# Side-chain changes in a nanobody against an AlpA family regulator

The target, an AlpA family transcriptional regulator from Gammaproteobacteria, presents a largely helical site where aromatic rings lie among acidic and basic side chains. A binder has to cover nonpolar surface while leaving nearby charges either paired or exposed to water.

Target sequence: MNHEQKEKYLSDRELASRYEVSRVTPWRWAKKGAFPTPVKLGPNCTRWKLSDVENWEAGKAGVA

Starting nanobody: QVQLVESGGGLVQAGGSLRLSCAASGFTGRILVTGWYRQAPGKQRELVAAIYISGRIIYADFVEGRFTISRGNAKNTVYLQMNSLSVEDTAVYYCATVVINDGDVGGEYWGQGTQVTVSS

Backbone model:
Amino acid sequence: MNHEQKEKYLSDRELASRYEVSRVTPWRWAKKGAFPTPVKLGPNCTRWKLSDVENWEAGKAGVA
Amino acid sequence: QVQLVESGGGLVQAGGSLRLSCAASGFTGRILVTGWYRQAPGKQRELVAAIYISGRIIYADFVEGRFTISRGNAKNTVYLQMNSLSVEDTAVYYCATVVINDGDVGGEYWGQGTQVTVSS
């Protein structure tokens, strides 16, 4: 697999689409400590690092 | 209730091919990961291949390019295409998933297993 490695950030809307859940769900999960903590990129811009999201997904299957 | 239905196992001659299917249902969100595992009598269950929601794929070293894991056109179906089979591949094959259900991550779910028998 060959692709350029840059950190990407996901919005709550993108995560809602990814997991087919409501937009509030990623925030609820993060608040509980059950999902990666989002990163504040600016005053009104809080997002999740894609690498953190993918690492979280990897940990759920028990497959490294 | 979350259900996993495995199919595609059977008896095949060495060098032959089989395609295993794992269809998951009974949940409202997405599959985070599906893995295929196998267990021969008297041996520990071992990972064969896994495909993550991101599209990332992992294969065990013993697969040696012979198997391909993929998602089907139908949502929540995962396939394992097994080519160049040998007697060492004889085992019960299980699929397992972690799903999002009802707005939360559900537990890990396992199928009942499907027998793959490779004759020489």

All structures and binding outcomes here are computed predictions, and none comes from an experiment. Residues are numbered sequentially along each chain, not by an antibody scheme. Each candidate is compared with the template, the best design up to that point.

## CDR1 and CDR3 around the target's aromatic residues

The first candidate changes T to H at position 28 in CDR1, where threonine only grazes target E20. Predicted binding is about the same. The histidine finds no lasting partner, which suggests a peripheral position.

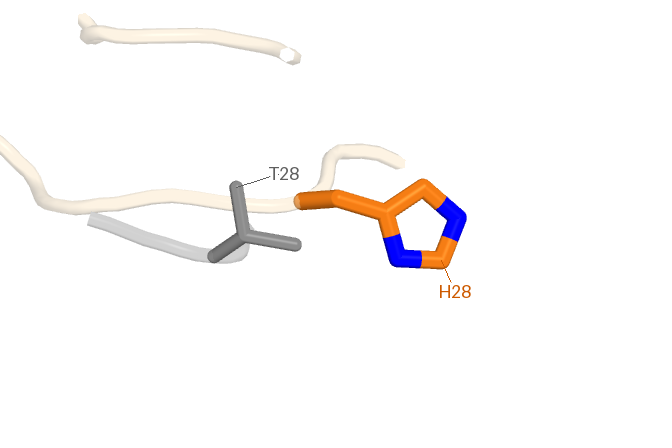
T to H at position 28, with no target residue near enough to draw; close-ups show the old side chain in gray, the new in orange and target residues in blue. Each close-up shows one of several predicted models, with close polar atoms joined by dashes; the text counts only contacts that most of the models share.

In CDR3, I to W at position 100 replaces a side chain that rests against target Y19 and W29. Predicted binding is weaker. No reliable pose emerges, but the double ring may be too bulky for the space beside these target aromatics.

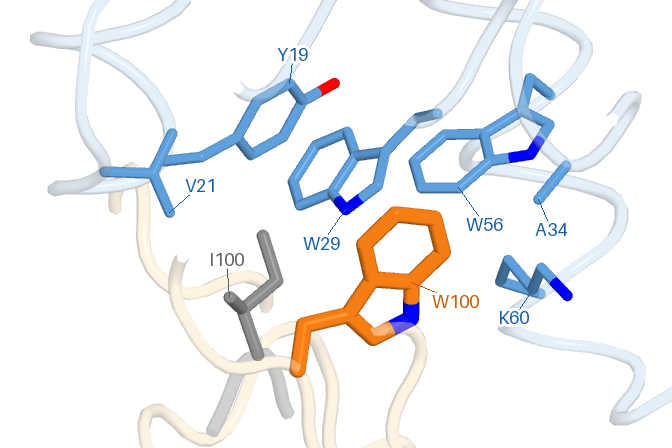
I to W at position 100, with target Y19, W29 and W56.

G to A at position 29 adds a methyl group to a CDR1 residue that skims target Y19 and E20. The change leaves predicted binding essentially level. Alanine makes no steady contact, while binder R30 trades its hydrogen bond to the target R18 backbone for a salt bridge with target E20. Such gains and losses may cancel.

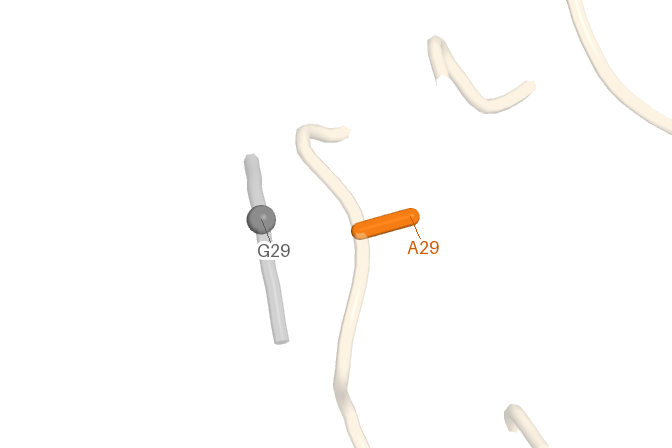
G to A at position 29, with the old binder laid onto the new pose and no target residue in range.

Binder R30, in CDR1, hydrogen bonds to the backbone of target R18 and lies along target Y19 and E20. With R to Y at position 30, predicted binding weakens. The complex cannot be placed with confidence, though losing a flexible cation beside an acidic residue is a plausible cause.

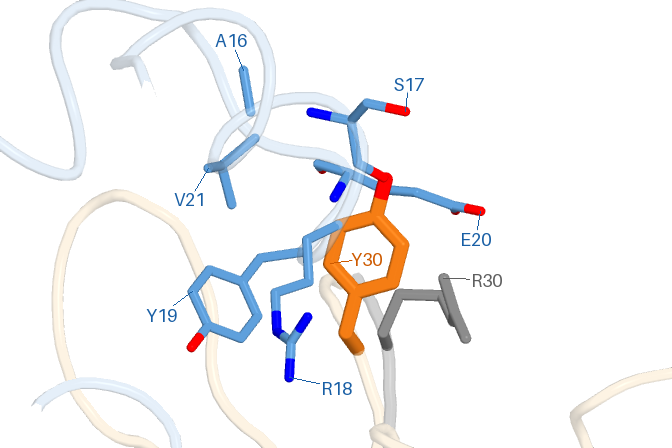
R to Y at position 30, laid onto the template's pose, with target R18, Y19 and E20.

V to H at position 105 alters a CDR3 residue that touches target W56. There is no appreciable shift in predicted binding. Histidine settles against target W29 and A34 instead, apparently exchanging one packing contact for others of similar worth.

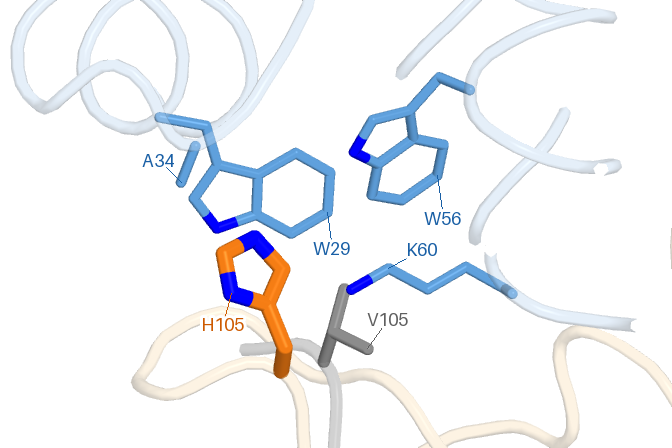
V to H at position 105, with target W29, A34 and W56.

I to Y at position 100 returns to the CDR3 isoleucine that meets target Y19 and W29. Predicted binding is comparable to the template's. Tyrosine keeps both contacts, reaches target V21 and hydrogen bonds to the target Y19 backbone. Its single ring seems to fit where tryptophan does not, although contacts lost by binder R30 and I53 may offset the additions.

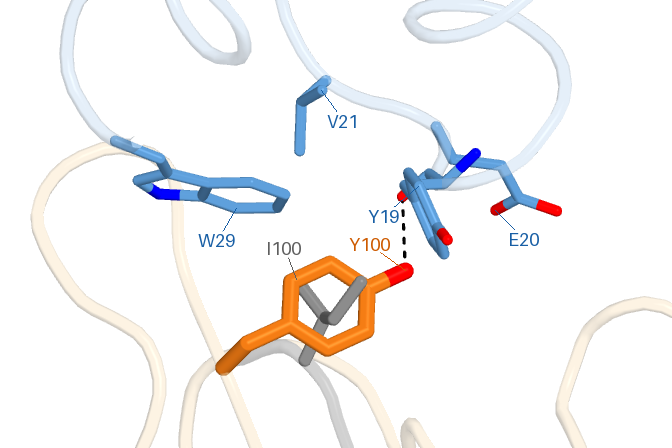
I to Y at position 100, with target Y19, V21 and W29.

## The CDRs along the target's C-terminal helix and nearby surface

In CDR2, I to R at position 53 puts a charge on a residue in contact with target Y19 and E57. Predicted binding holds steady. Arginine gives up those contacts for a salt bridge with target E20, so the new ion pair may simply repay the lost packing.

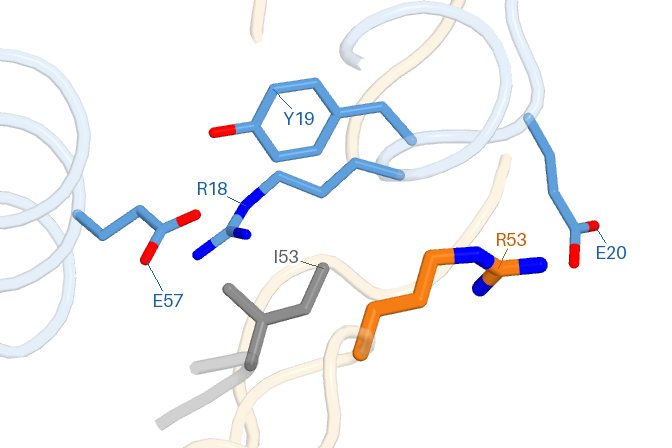
I to R at position 53, with target Y19, E20 and E57.

Binder L32, in CDR1, nestles against target Y19, W56 and K60. The change of L to D at position 32 makes predicted binding far weaker, and no dependable pose results. A short carboxylate probably pays heavily for shedding water beside two aromatic rings, even with a lysine nearby, and cannot replace leucine's nonpolar surface.

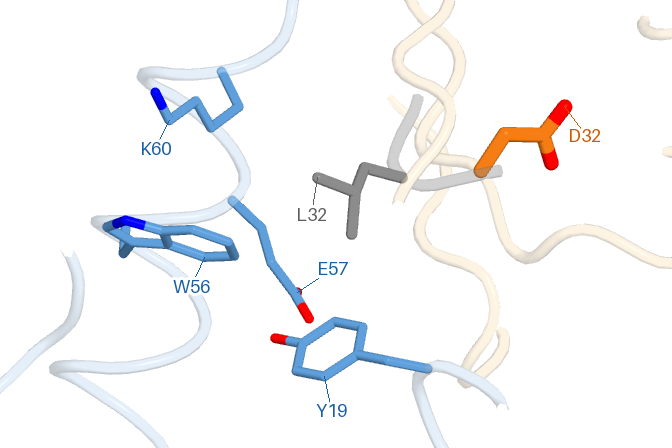
L to D at position 32, with target Y19, W56 and K60.

Next along CDR1, V to W at position 33 enlarges a residue that sits against target A61. This candidate is predicted to bind more weakly. Its placement is uncertain, but alanine lets a partner come close to the helix, which may leave no room for an indole.

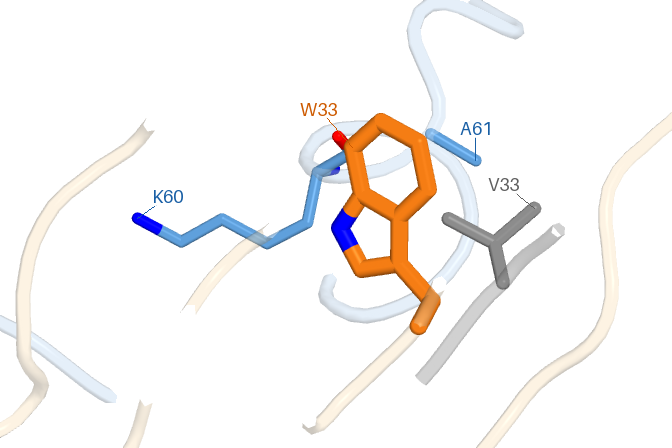
V to W at position 33, with target K60 and A61.

Y to R at position 52 replaces a CDR2 ring that covers target E57, A58 and V63. Predicted binding is much as before. Arginine retains only the A58 contact and forms no salt bridge with the glutamate. The contacts do not explain why this loss is tolerated.

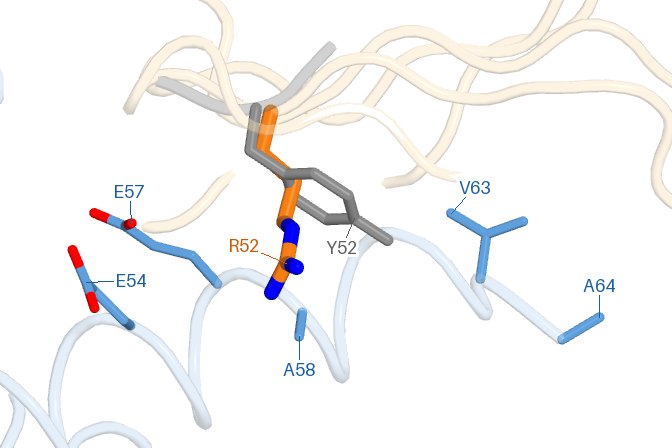
Y to R at position 52, with target E57, A58 and V63.

Binder V98, in CDR3, leans on target K60. After V to F at position 98, predicted binding is effectively unchanged. Phenylalanine meets the same lysine, suggesting that there is room for a ring but little extra surface for it to cover.

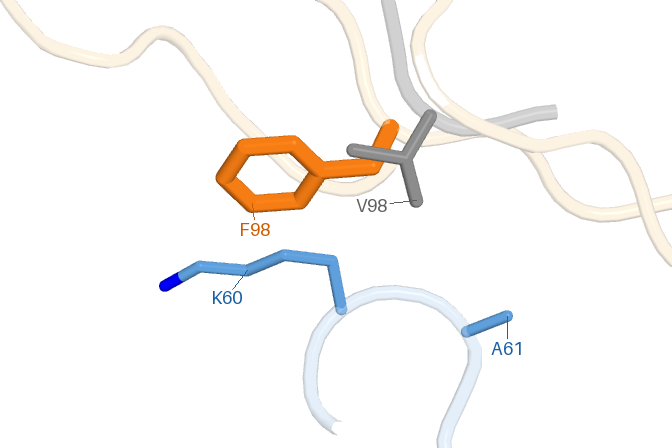
V to F at position 98, with target K60 and A61.

I to R at position 100 brings a charge to the CDR3 contact with target Y19 and W29. Weaker predicted binding follows, without a trustworthy pose. Arginine can stack on aromatic rings, but the variants here together suggest a preference for an uncharged side chain smaller than tryptophan.

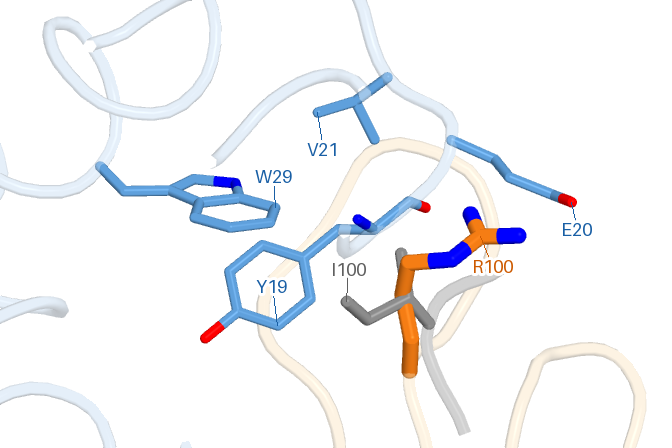
I to R at position 100, with target Y19, E20 and W29.

I to T at position 58 makes a CDR2 residue smaller and more polar where it just brushes target V63. The effect on predicted binding is negligible. Threonine has no persistent contact, and the isoleucine probably contributes little in this template.

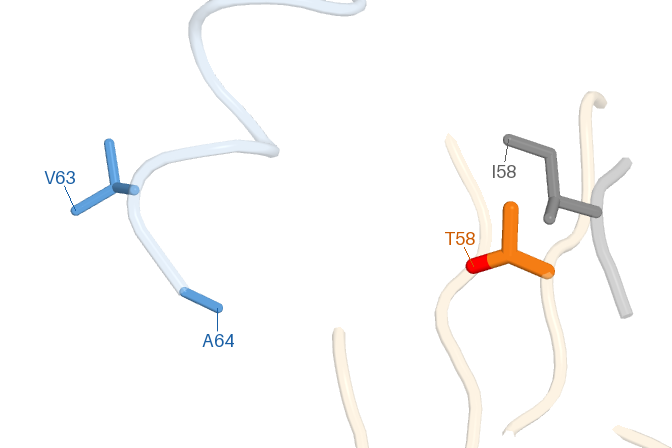
I to T at position 58, with target V63 and A64.

L to W at position 32 places a larger nonpolar group where the CDR1 leucine meets target Y19, W56 and K60. Predicted binding is weaker, and the pose is unresolved. Taken with the aspartate result, this suggests that the position needs a suitable size as well as nonpolar character. The starting design is still the template.

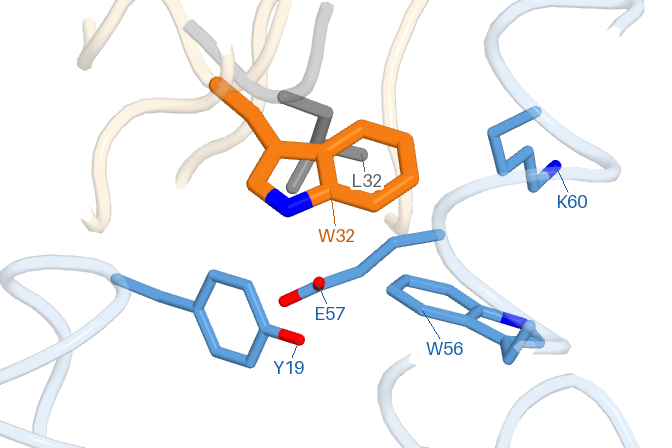
L to W at position 32, with target Y19, W56 and K60.

## The CDR3 tip and the CDR2 flank

Binder G103, in CDR3, hydrogen bonds through its backbone to target R28 and W29. With G to Y at position 103, predicted binding is far stronger, and this candidate becomes the template. Tyrosine lies against target R28, and its backbone now bonds to target K32. An aromatic ring suits arginine's long chain and flat cationic end, so the added packing is a likely source of the gain. Replacing glycine may also restrain the loop, and contacts shift in CDR1 and CDR2 as well.

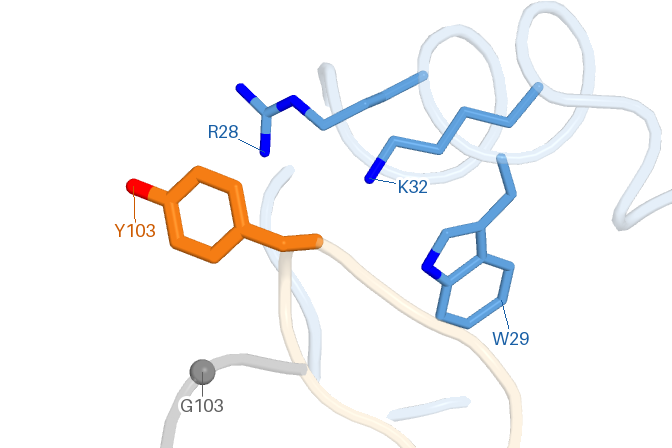
G to Y at position 103, with the old binder laid onto the new pose beside target R28, W29 and K32.

On the template carrying Y103, R to N at position 56 replaces a CDR2 arginine that forms a salt bridge with target E57, touches target E54 and hydrogen bonds to the latter's backbone. Predicted binding scarcely moves, and the change is not kept. Asparagine only grazes target R18 and E57. The lost contacts would suggest a penalty, though removing a positive charge near target R18 might compensate.

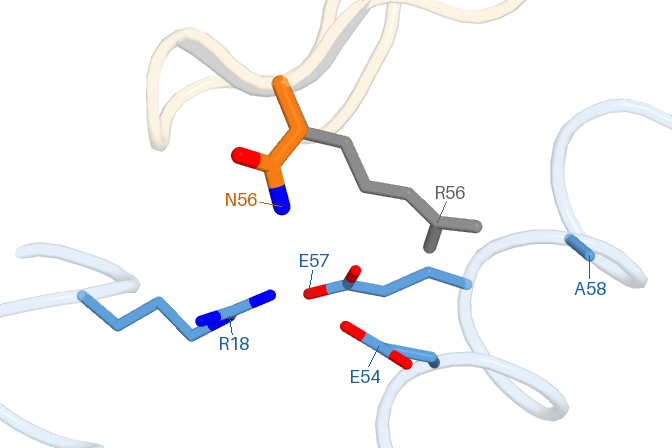
R to N at position 56, with target R18, E54 and E57.

N to T at position 101 alters a CDR3 residue whose backbone hydrogen bonds to target W29. The candidate roughly matches the template in predicted binding, so asparagine stays. Threonine preserves the bond, suggesting that either small polar side chain supports this loop shape.

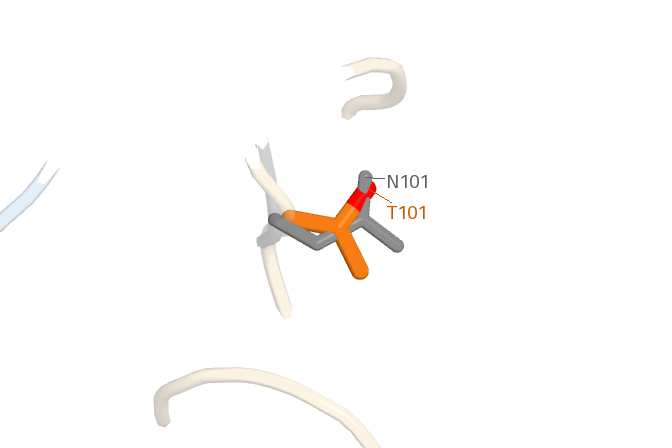
N to T at position 101, with no target residue close enough to show.

Y to F at position 52 removes the hydroxyl from a CDR2 tyrosine that, in this template, touches target E57 and hydrogen bonds to the backbone of target E57 and A58. Predicted binding is stronger, and F52 joins Y103 in the template. The ring still rests on target E57, without the hydrogen bonds. Those bonds may not repay the cost of taking a hydroxyl out of water. Arginine, also polar, brings no gain here on the earlier template.

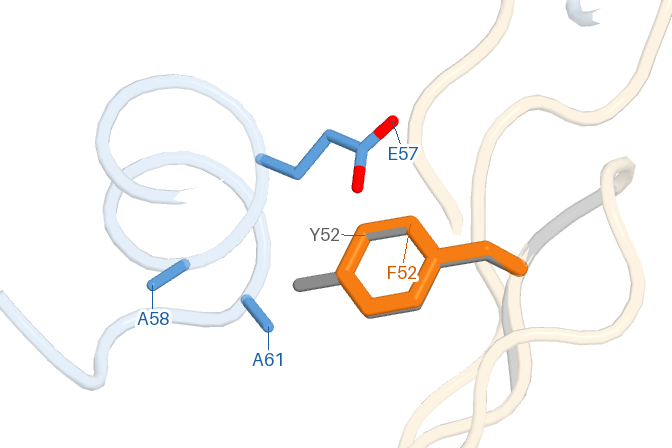
Y to F at position 52, with target E57, A58 and A61.

N to V at position 101 puts a nonpolar side chain on the CDR3 residue whose backbone bonds to target W29. The result is far weaker predicted binding, and the template is retained. That bond disappears, as do hydrogen bonds from binder D102 to target T25 and R28 and the contact of binder V105 with target A34. Threonine is similarly branched and is tolerated on the preceding template, so the loss of polarity is more likely than branching to be what disturbs the loop.

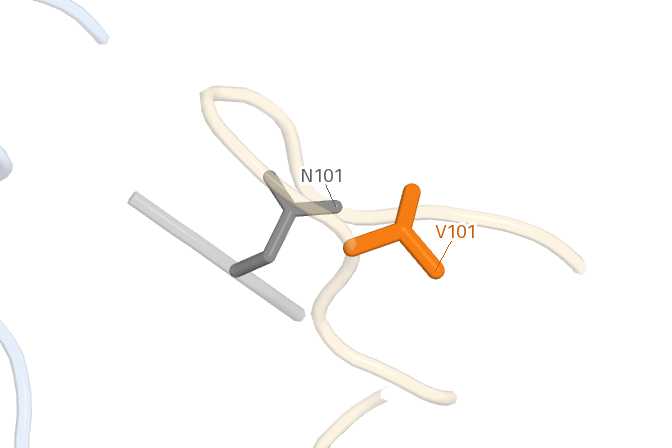
N to V at position 101, with no target residue within drawing range.

## The assembled interface

The best design overall carries G to Y at position 103 and Y to F at position 52. Its predicted binding is far stronger than that of the start, and its interface is modelled with confidence.

Final nanobody: QVQLVESGGGLVQAGGSLRLSCAASGFTGRILVTGWYRQAPGKQRELVAAIFISGRIIYADFVEGRFTISRGNAKNTVYLQMNSLSVEDTAVYYCATVVINDYDVGGEYWGQGTQVTVSS

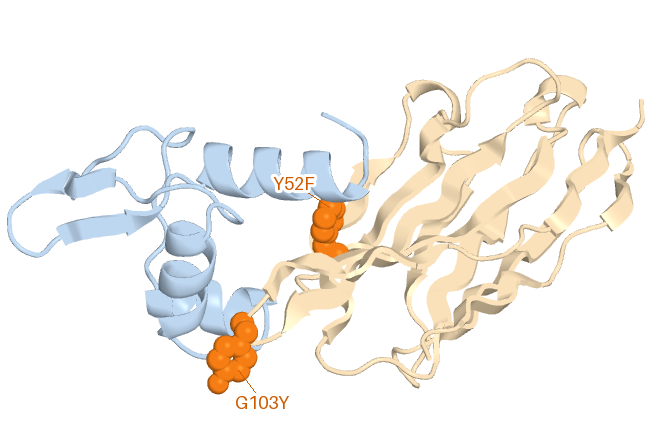
The final complex, with the target in pale blue, the binder in pale orange and the changed side chains F52 and Y103 as orange spheres.

The predictions favor a binder that covers the target's aromatic residues with uncharged side chains of suitable size: leucine at position 32 against target Y19 and W56, and isoleucine or tyrosine at 100 against target Y19 and W29. Around these, they favor tyrosine at 103 on target R28, phenylalanine at 52 on target E57, arginine at 30 beside target E20 and a compact residue at 33. A small polar residue at 101 appears to support the CDR3 hydrogen bonds, while binder D104, which is not varied, pairs with target K32.

Binder positions 28, 29, 53, 56, 58, 98 and 105 each accept the one alternative tried, without benefit. The predictions disfavor tryptophan at 32, 33 or 100, tyrosine at 30 and arginine at 100, and most strongly aspartate at 32 and valine at 101.